Side-chain replacements in a nanobody against a family I36 peptidase inhibitor

The target was a protein of peptidase inhibitor family I36, possibly a single domain of it, and the binder was a 119-residue nanobody. All structures and effects on binding here were computational estimates, untested by experiment.

Target: MRTRNTLAALFGATALVLGLGTTTAPGASAASGCWYSGSHWWCNNRVGAPVYGYKDLARLYPDSSRIVGYMYSNPSWFDFRYDGGLPEEYVGGPHPYRWEWTEADNGQWGWMKDTAISSETNTLPACW

Starting design: QVKLQESGGGLVQPGGSLRLSCASSVPLSSINILGWYRQAPGKQRELVAGIVGRRPIFYADSVKGRFTISRDDAKNTVFLQMNSLTTEDTAVYYCNAVVWRGYDADDYWGQGTQVTVSS

The predicted pose of the binder on its target:
Amino acid sequence: MRTRNTLAALFGATALVLGLGTTTAPGASAASGCWYSGSHWWCNNRVGAPVYGYKDLARLYPDSSRIVGYMYSNPSWFDFRYDGGLPEEYVGGPHPYRWEWTEADNGQWGWMKDTAISSETNTLPACW
Amino acid sequence: QVKLQESGGGLVQPGGSLRLSCASSVPLSSINILGWYRQAPGKQRELVAGIVGRRPIFYADSVKGRFTISRDDAKNTVFLQMNSLTTEDTAVYYCNAVVWRGYDADDYWGQGTQVTVSS
């Protein structure tokens, strides 16, 4: 079981330095984005989100017909994002074909749908 | 263009160990998937162990607990440590690198190194 329940950084709140007020960036909030801490990228995710399999190791395309595990921690870490384009890769939401690579609580690696992640995922590395 | 060069194969008795090396002509950080495959006489090539990004994520059931894939980025080298070898491990072992280019990918293969386990 992965120990991912420790918040390594403050999110949902903007830390102020030198008395400056909070600022919100146009198009995306810094407080809502995935963040890098402790050698990992972290995002807020739905507790109990499924982690899906992949078709084969050579290409890793998501396989939405198979759940390989679940993620019960929040926040959790994610290695990279994949933006597909095939109809079977569609997930909806603000990034309609996006999936995130992660290790489920049972130790299995696979894909979480972007719609299960409430943080803005543009900040994650693409595909490595 | 990625060039891969395997080394470390040879003859070993059952129960012995070997460490295979695969030198890459490019930084390992530029490669998305690293793998070791093997092909025994009369059999299809099979994936033995794989790294996605920096993490080992796959071992064939027949090698779990005996083989370890690893990488050394400073040396641009991927390793396969093979312990407790049996005659069933006799094969040519190939290093593989996959580099993604959007929806497409390039596969690169080494020339292979022979591992022979026999008494």
């Amino acid at each position: 079981m992965r120990t991912r329940n420790t918040l390594a950084a403050l999110f949902g709140a903007t830390a102020l330095v030198l008395g400056l007020g909070t600022t919100t960036a146009p198009g995306a909030s810094a407080a809502s984005g995935c963040w890098y801490s402790g050698s990992h990228w972290w995002c807020n995710n739905r507790v109990g989100a499924p982690v899906y399999g992949y078709k084969d190791l050579a290409r890793l395309y998501p396989d939405s017909s198979r759940i390989v595990g679940y993620m019960y921690s929040n926040p959790s870490w994610f290695d990279f994002r994949y933006d597909g384009g095939l109809p079977e890769e569609y997930v909806g939401g603000p990034h309609p074909y996006r999936w995130e690579w992660t290790e489920a609580d049972n130790g299995q690696w696979g894909w979480m749908k972007d719609t299960a992640i409430s943080s803005e995922t543009n900040t994650l590395p693409a595909c490595w | 263009q990625v060039k891969l060069q395997e080394s470390g194969g040879g003859l070993v008795q059952p129960g012995g160990s070997l460490r295979l090396s695969c030198a890459s002509s490019v930084p390992l950080s530029s490669i998305n998937i690293l793998g070791w495959y093997r092909q025994a006489p009369g059999k299809q090539r099979e994936l033995v162990a794989g790294i996605v990004g920096r993490r080992p994520i796959f071992y064939a059931d027949s090698v779990k607990g005996r083989f370890t894939i690893s990488r050394d980025d400073a040396k641009n080298t991927v390793f396969l440590q093979m312990n407790s070898l049996t005659t069933e491990d006799t094969a040519v072992y190939y290093c593989n690198a996959v580099v993604w280019r959007g929806y497409d990918a390039d596969d690169y293969w080494g020339q292979g190194t022979q591992v022979t386990v026999s008494s």

Numbering runs sequentially along each chain, without an antibody scheme. The starting design used all three CDR loops. In CDR1, Asn32 met the target's C-terminal Cys127 and Trp128, and Ile33 lay against its Leu57–Leu60 loop. In CDR2, Val52 sat on the target's Leu60, Phe80 and Trp101, and Arg55 formed a salt bridge with its Asp79. CDR3 stretched across the target's Arg59 and its Gly84–Leu86 loop. Each design was built on the best so far, the baseline. Replaced residues are always the binder's, and their contact partners the target's.

The first design was Asn32→Thr + Tyr103→Phe. Asn32 had hydrogen-bonded to the target's Cys127 backbone, and Tyr103 to its Tyr61, Gly85 and Leu86. The variant seemed, in the model, to bind about as strongly as the baseline, which stayed. Those bonds disappeared, but Thr32 still rested on Trp128 and Phe103 on Gly84 and Gly85. The bonds may have done little more than substitute for bonds to water.

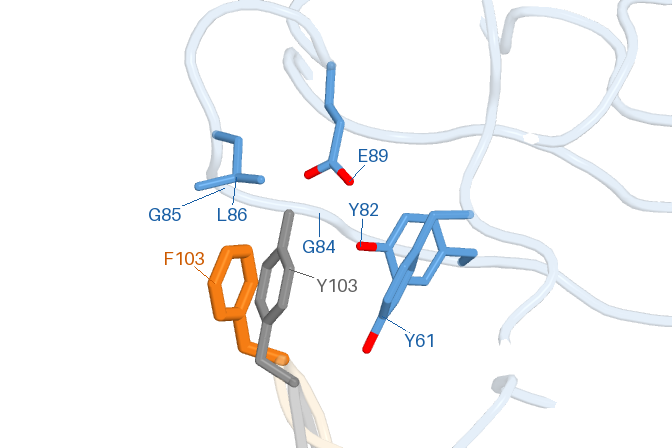
Tyr103→Phe near the target's Tyr61 and Gly84–Leu86, with the old side chain gray, the new one orange and target residues blue. Only one of the repeated predictions is pictured each time, with dashes for its possible hydrogen bonds; the text goes by what most predictions agree on, which may be fewer bonds.

Ile33→Asn + Asp107→Asn changed an isoleucine nestled against the target's Leu57, Ala58 and Leu60, and an aspartate paired with its Arg59. For this pair, the model expected binding to fall, and it was dropped. No reliable pose emerged. Putting an amide among hydrophobic groups and neutralizing a salt bridge were both plausible costs.

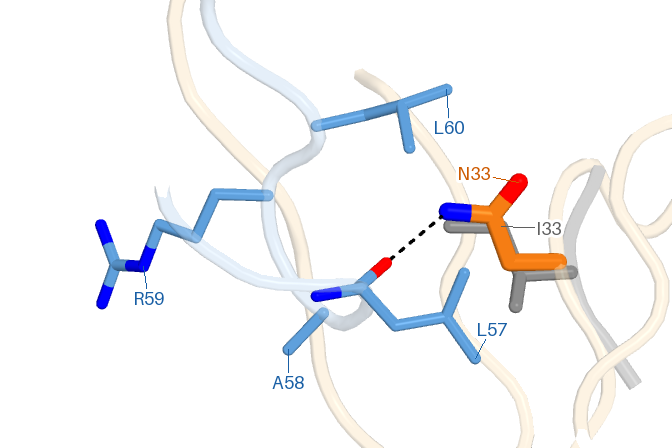
Ile33→Asn beside the target's Leu57, Ala58, Arg59 and Leu60.

Ile57→Val shortened a CDR2 side chain that touched the target's Leu57 and Trp109. Per the model, it probably boosted affinity, and it became the baseline. Val57 left Leu57 and settled against both Trp101 and Trp109, suggesting that it fitted the two indole rings better than isoleucine had.

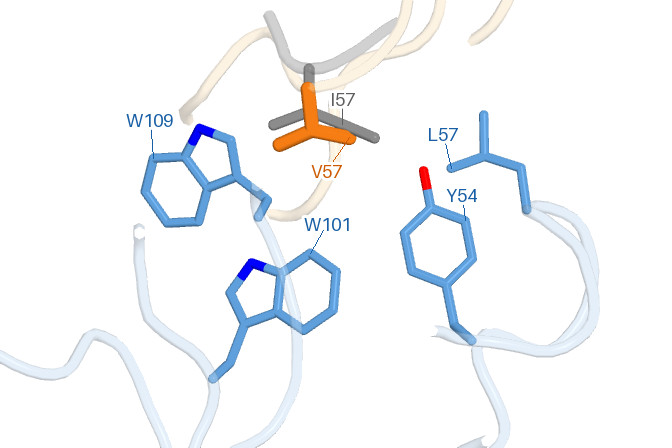
Ile57→Val among the target's Tyr54, Leu57, Trp101 and Trp109.

Pro56→Arg + Val57→Phe altered that valine, on the target's two tryptophans, and the proline before it, which grazed Trp109. Predicted binding worsened sharply, so Val57 stayed. The complex could not be placed with confidence. Losing proline's backbone restraint, or enlarging two neighbors at once, may have disturbed CDR2.

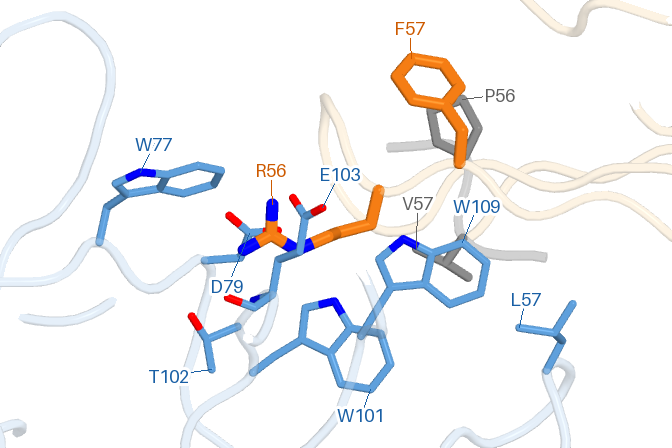
Pro56→Arg + Val57→Phe near the target's Leu57, Asp79, Trp101 and Trp109.

Gly102→Arg added a long, charged side chain where CDR3 had only brushed the target's Trp128. This variant was computed to be no different from the baseline in binding and was not kept. The arginine merely skimmed Gly84, Gly85 and Trp128, apparently finding no firm partner.

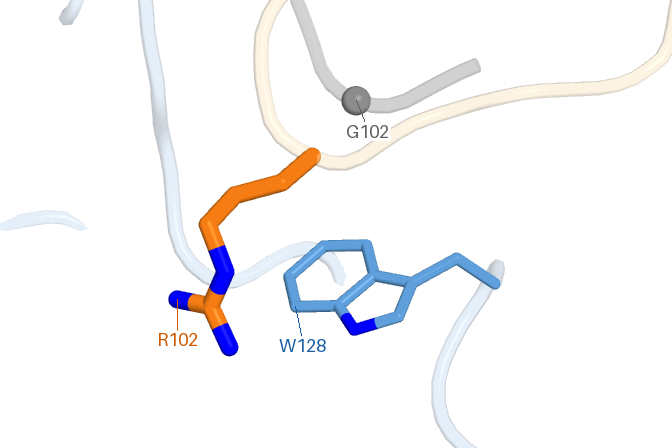
Gly102→Arg beside the target's Trp128.

Next came Val57→Tyr + Val98→Ile + Ala105→Asp. The old residues had touched, respectively, the target's Trp101 and Trp109, its Ala58, and its Arg59. Applied to the baseline, the set strongly favored predicted binding and was carried forward. The pose shifted. Tyr57 lay on the target's Leu57 and Leu60 and hydrogen-bonded to the Leu57 backbone, while Ile98 leaned on Arg59. Asp105 formed a salt bridge with Arg59 and a hydrogen bond with Tyr61. This loop, with both nonpolar surface and a positive charge, probably suited the mix of packing and acid, though no single replacement could be credited.

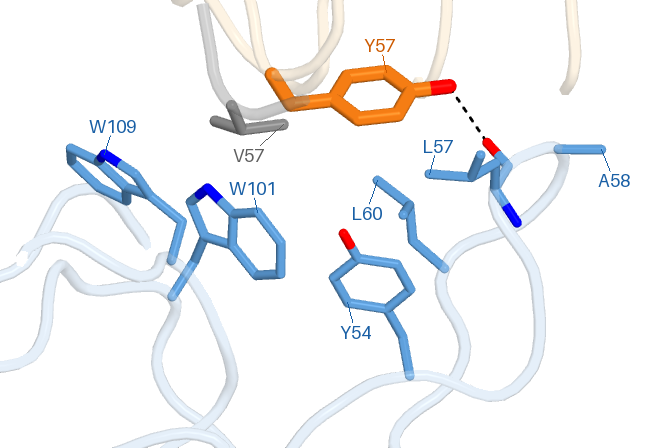
Val57→Tyr among the target's Leu57, Ala58, Leu60, Trp101 and Trp109.

Tyr57→Ile + Ile98→Val + Asp105→Ser revisited the same positions, then in contact with the target's Leu57, Arg59, Leu60 and Tyr61. It seemed from the model that this variant bound far less strongly, and the baseline stood. The pose moved again: Ile57 lay on Trp109, Val98 returned to Ala58, and Ser105 hardly reached the loop. Serine can hydrogen-bond but has no charge to offer Arg59, which likely contributed alongside the loss of the tyrosine.

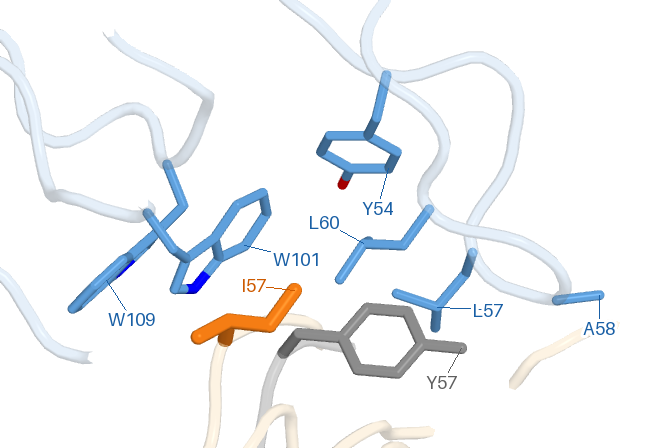
Tyr57→Ile near the target's Leu57, Leu60, Trp101 and Trp109.

Gly53→Leu + Arg54→Phe replaced a glycine lying just within reach of the target's Phe80, Cys127 and Trp128, and an arginine resting on Trp128. The model expected binding to fall steeply, and neither was retained. Leu53 did meet Phe80 and Cys127, but Phe54 found no lasting partner, and the binder's Tyr57 lost its packing against the target's Leu57. The added bulk may have displaced better contacts.

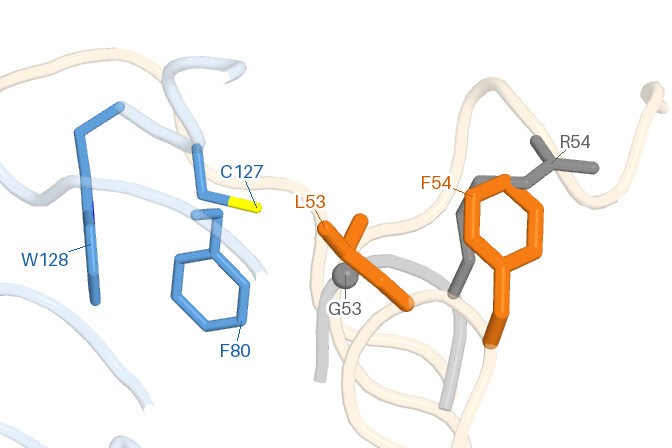
Gly53→Leu + Arg54→Phe beside the target's Phe80, Cys127 and Trp128.

In Gly102→Arg + Asp104→Gly, the old glycine's backbone had been hydrogen-bonded to the target's Tyr61, while the aspartate had no stable contact. Per the model, the pair probably raised affinity, and it became the baseline. Gly104 took over the Tyr61 bond, and Arg102 bonded backbone to backbone with the target's Gly85. Since Gly102→Arg alone had been neutral on an earlier baseline, the gain may have come from rearranging CDR3 or shedding an unpaired charge.

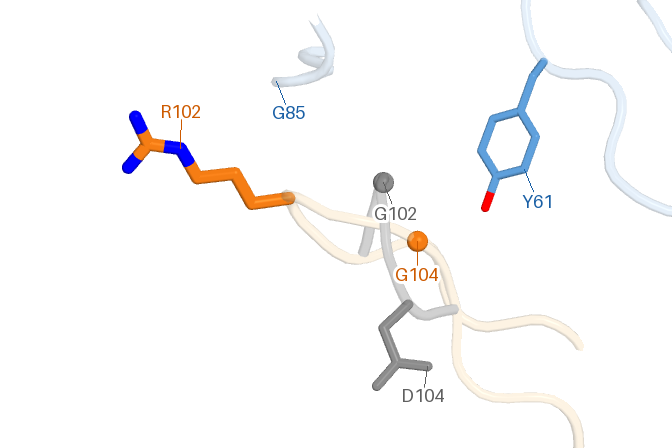
Gly102→Arg + Asp104→Gly near the target's Tyr61 and Gly85, with the old binder laid onto the new pose.

Ser29→Gly + Ile33→Val + Gly53→Lys followed. Ser29 had touched the target's Trp128 and bonded to its backbone, Ile33 had covered Arg59 and Leu60, and Gly53 had grazed Phe80 and Trp128. Modeled binding worsened greatly, leaving the baseline unchanged. Gly29 lost contact, Val33 kept only Leu60, and Lys53 pressed on Phe80 and Cys127. Thinner CDR1 packing and a charge against a nonpolar patch were both possible causes.

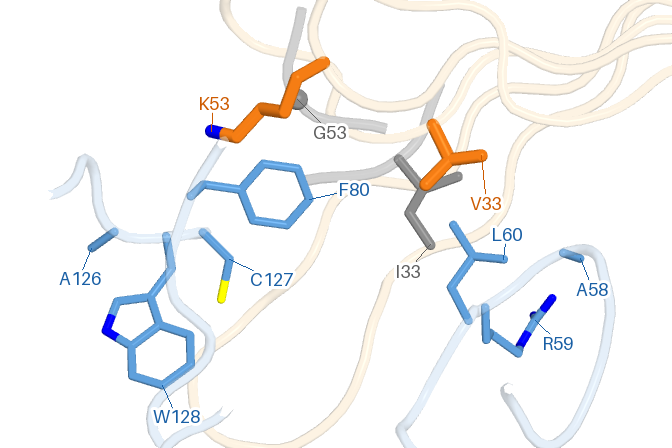
Ile33→Val and Gly53→Lys near the target's Arg59, Leu60, Phe80 and Cys127.

Gly53→Ile + Arg54→Leu put aliphatic side chains at the two CDR2 positions facing the target's Phe80 and Trp128. This variant was predicted to be a much weaker binder than the baseline and was discarded. It gave no dependable pose to inspect. Glycine permits backbone angles that a β-branched residue resists, so loop strain was one possibility.

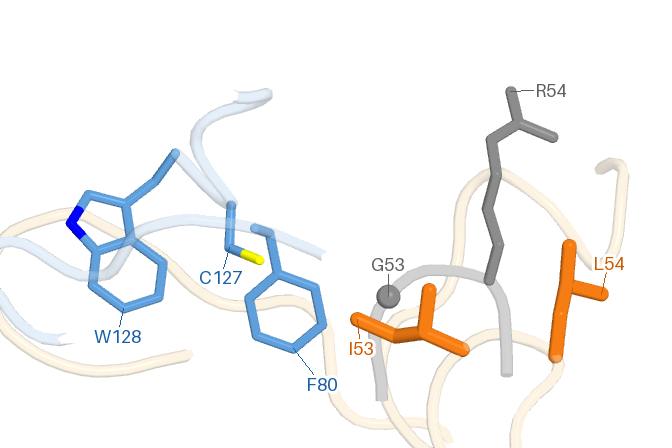
Gly53→Ile + Arg54→Leu beside the target's Phe80, Cys127 and Trp128.

Ser29→Glu + Ile33→Val + Arg54→Thr changed two residues on the target's Trp128 and the isoleucine spanning its Arg59 and Leu60. Applied to the baseline, the combination disfavored computed binding and was set aside. Neither Glu29 nor Thr54 held a contact, and Val33 again fell short of Arg59. Arginine can lay its long chain and cationic head along an indole ring, which threonine probably could not imitate.

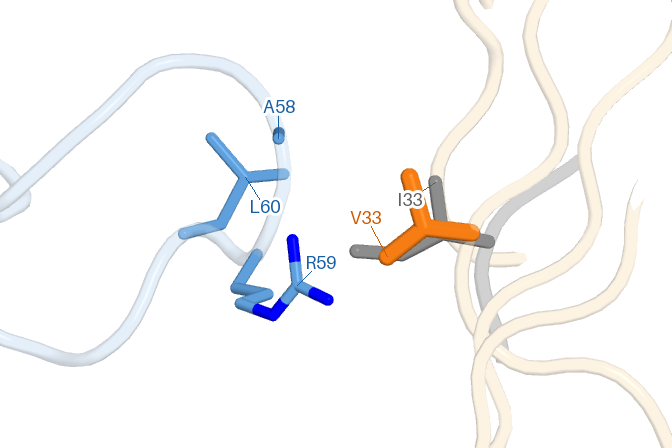
Ile33→Val beside the target's Ala58, Arg59 and Leu60.

Ile31→Pro + Gly104→His exchanged an isoleucine at the fringe of the target's Trp128 and the glycine bonded to its Tyr61. The modeled variant seemed to bind about as strongly as the baseline and was not adopted. Pro31 tucked against Phe80, Pro125, Ala126 and Cys127, while His104 lost the Tyr61 bond. A gain and a loss may have canceled, or both may have been minor.

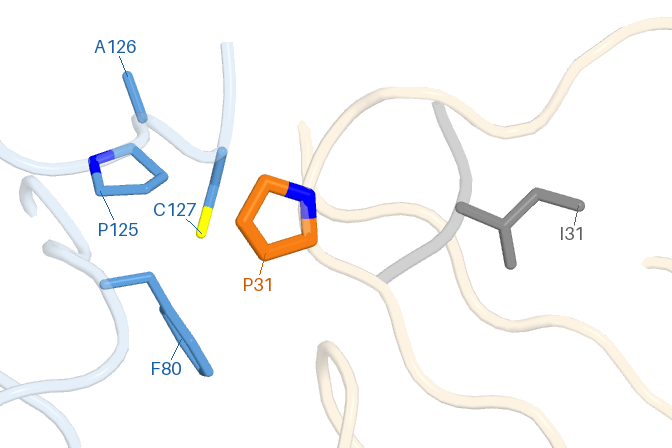
Ile31→Pro near the target's Phe80 and Pro125–Cys127, with the old binder laid onto the new pose.

Arg54→Tyr + Arg55→Lys + Trp100→Val came next. Arg54 had rested on the target's Trp128, and Arg55 on Asp79 and Trp109. Trp100 had bonded to the Arg59 backbone amid Tyr61, Phe80, Tyr82 and Trp111. The model expected binding to fall a long way, and the baseline remained. The pose was unresolved. Valine could presumably neither fill that aromatic pocket nor supply an indole's hydrogen bond, though the arginine changes may also have mattered.

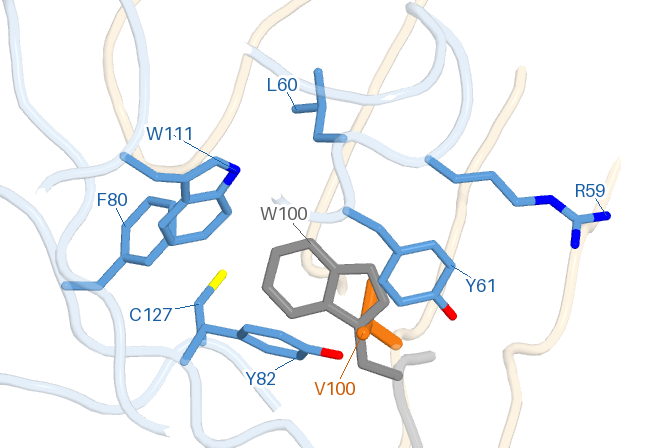
Trp100→Val among the target's Arg59, Tyr61, Phe80, Tyr82 and Trp111.

Ile31→Arg + Val52→Asn + Trp100→Ile involved the same pocket, the light contact with the target's Trp128, and the valine seated on its Leu60, Phe80 and Trp101. Per the model, the set probably lowered affinity severely, and it was rejected. Again no trustworthy pose appeared. An underfilled pocket and a polar residue on a hydrophobic patch were likely liabilities.

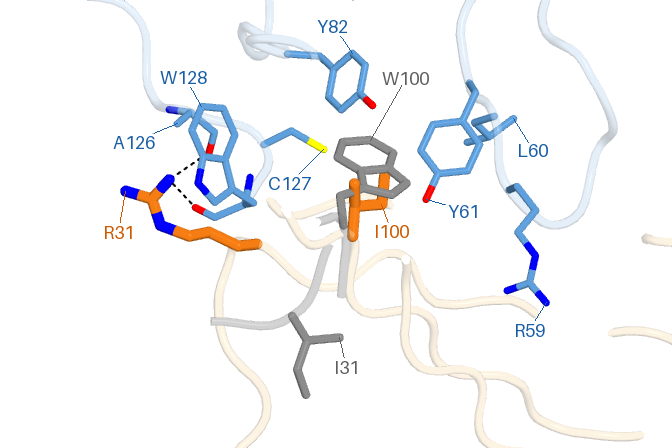
Trp100→Ile and Ile31→Arg near the target's Arg59, Tyr61, Tyr82 and Trp128.

Val52→Ala + Ile98→Tyr + Asp107→Asn changed that valine and two partners of the target's Arg59, one packed against it and one salt-bridged. Predicted binding worsened markedly, and the baseline was kept. Ala52 no longer reached Leu60, Tyr98 lay on Ala58 and Arg59, and Asn107 lost contact. The binder's Asp105 also lost its salt bridge, so leaving Arg59 without either acid probably explained part of the decline.

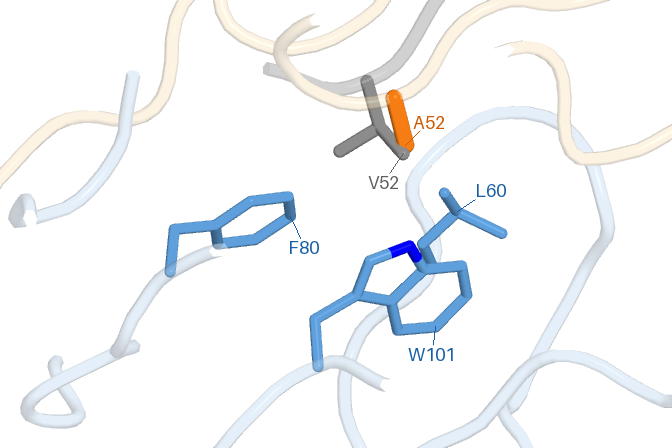
Val52→Ala among the target's Leu60, Phe80 and Trp101.

Ser29→Tyr enlarged the serine that touched the target's Trp128 and bonded to its backbone. The variant was predicted to be no different from the baseline in binding, and serine stayed. Tyr29 only brushed Cys127 and Trp128, suggesting that the lost backbone bond had been dispensable.

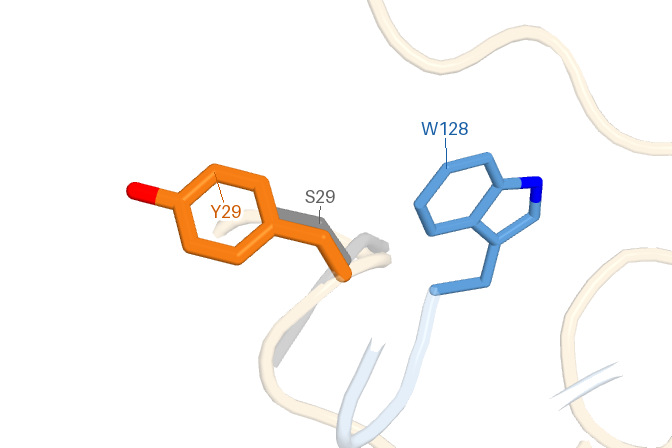
Ser29→Tyr beside the target's Trp128.

The best design overall carried Ile57→Tyr + Val98→Ile + Gly102→Arg + Asp104→Gly + Ala105→Asp. It had a confidently modeled interface and was predicted to bind far more strongly than the start.

Final design: QVKLQESGGGLVQPGGSLRLSCASSVPLSSINILGWYRQAPGKQRELVAGIVGRRPYFYADSVKGRFTISRDDAKNTVFLQMNSLTTEDTAVYYCNAIVWRRYGDDDYWGQGTQVTVSS

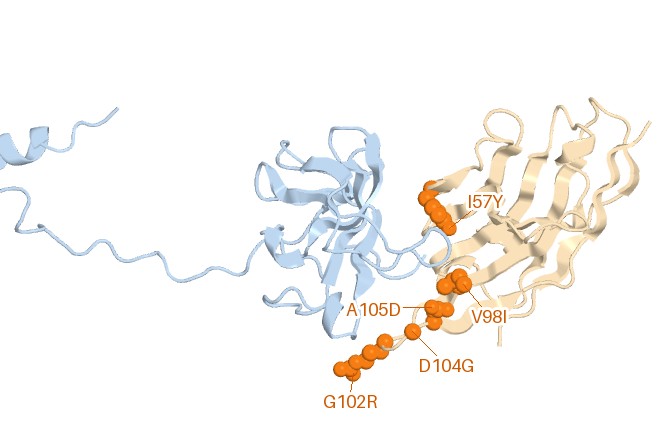
The whole final complex, with the target pale blue, the binder pale orange and side chains that differ from the start as orange spheres.

The predictions favored a binder that enclosed the target's Leu57–Tyr61 loop. Acids at binder positions 105 and 107 paired with its Arg59, isoleucines at 33 and 98 packed along it, and Tyr57 offered both a ring and a hydrogen bond. The binder's Trp100 filled the neighboring aromatic pocket, Val52 covered the target's Leu60, Phe80 and Trp101, and Arg54 and Arg55 met its Trp128 and Asp79. The binder's Arg102 and Gly104 were favored as a pair and bonded through their backbones, while positions 29, 31, 32 and 103 tolerated some change.

The predictions argued against adding a side chain at binder position 53, smaller or polar residues at 33 and 52, aliphatic residues at 100, losing Arg54, and neutralizing the acids facing the target's Arg59. Each of these was tried only alongside other replacements, so their individual costs remained inferences.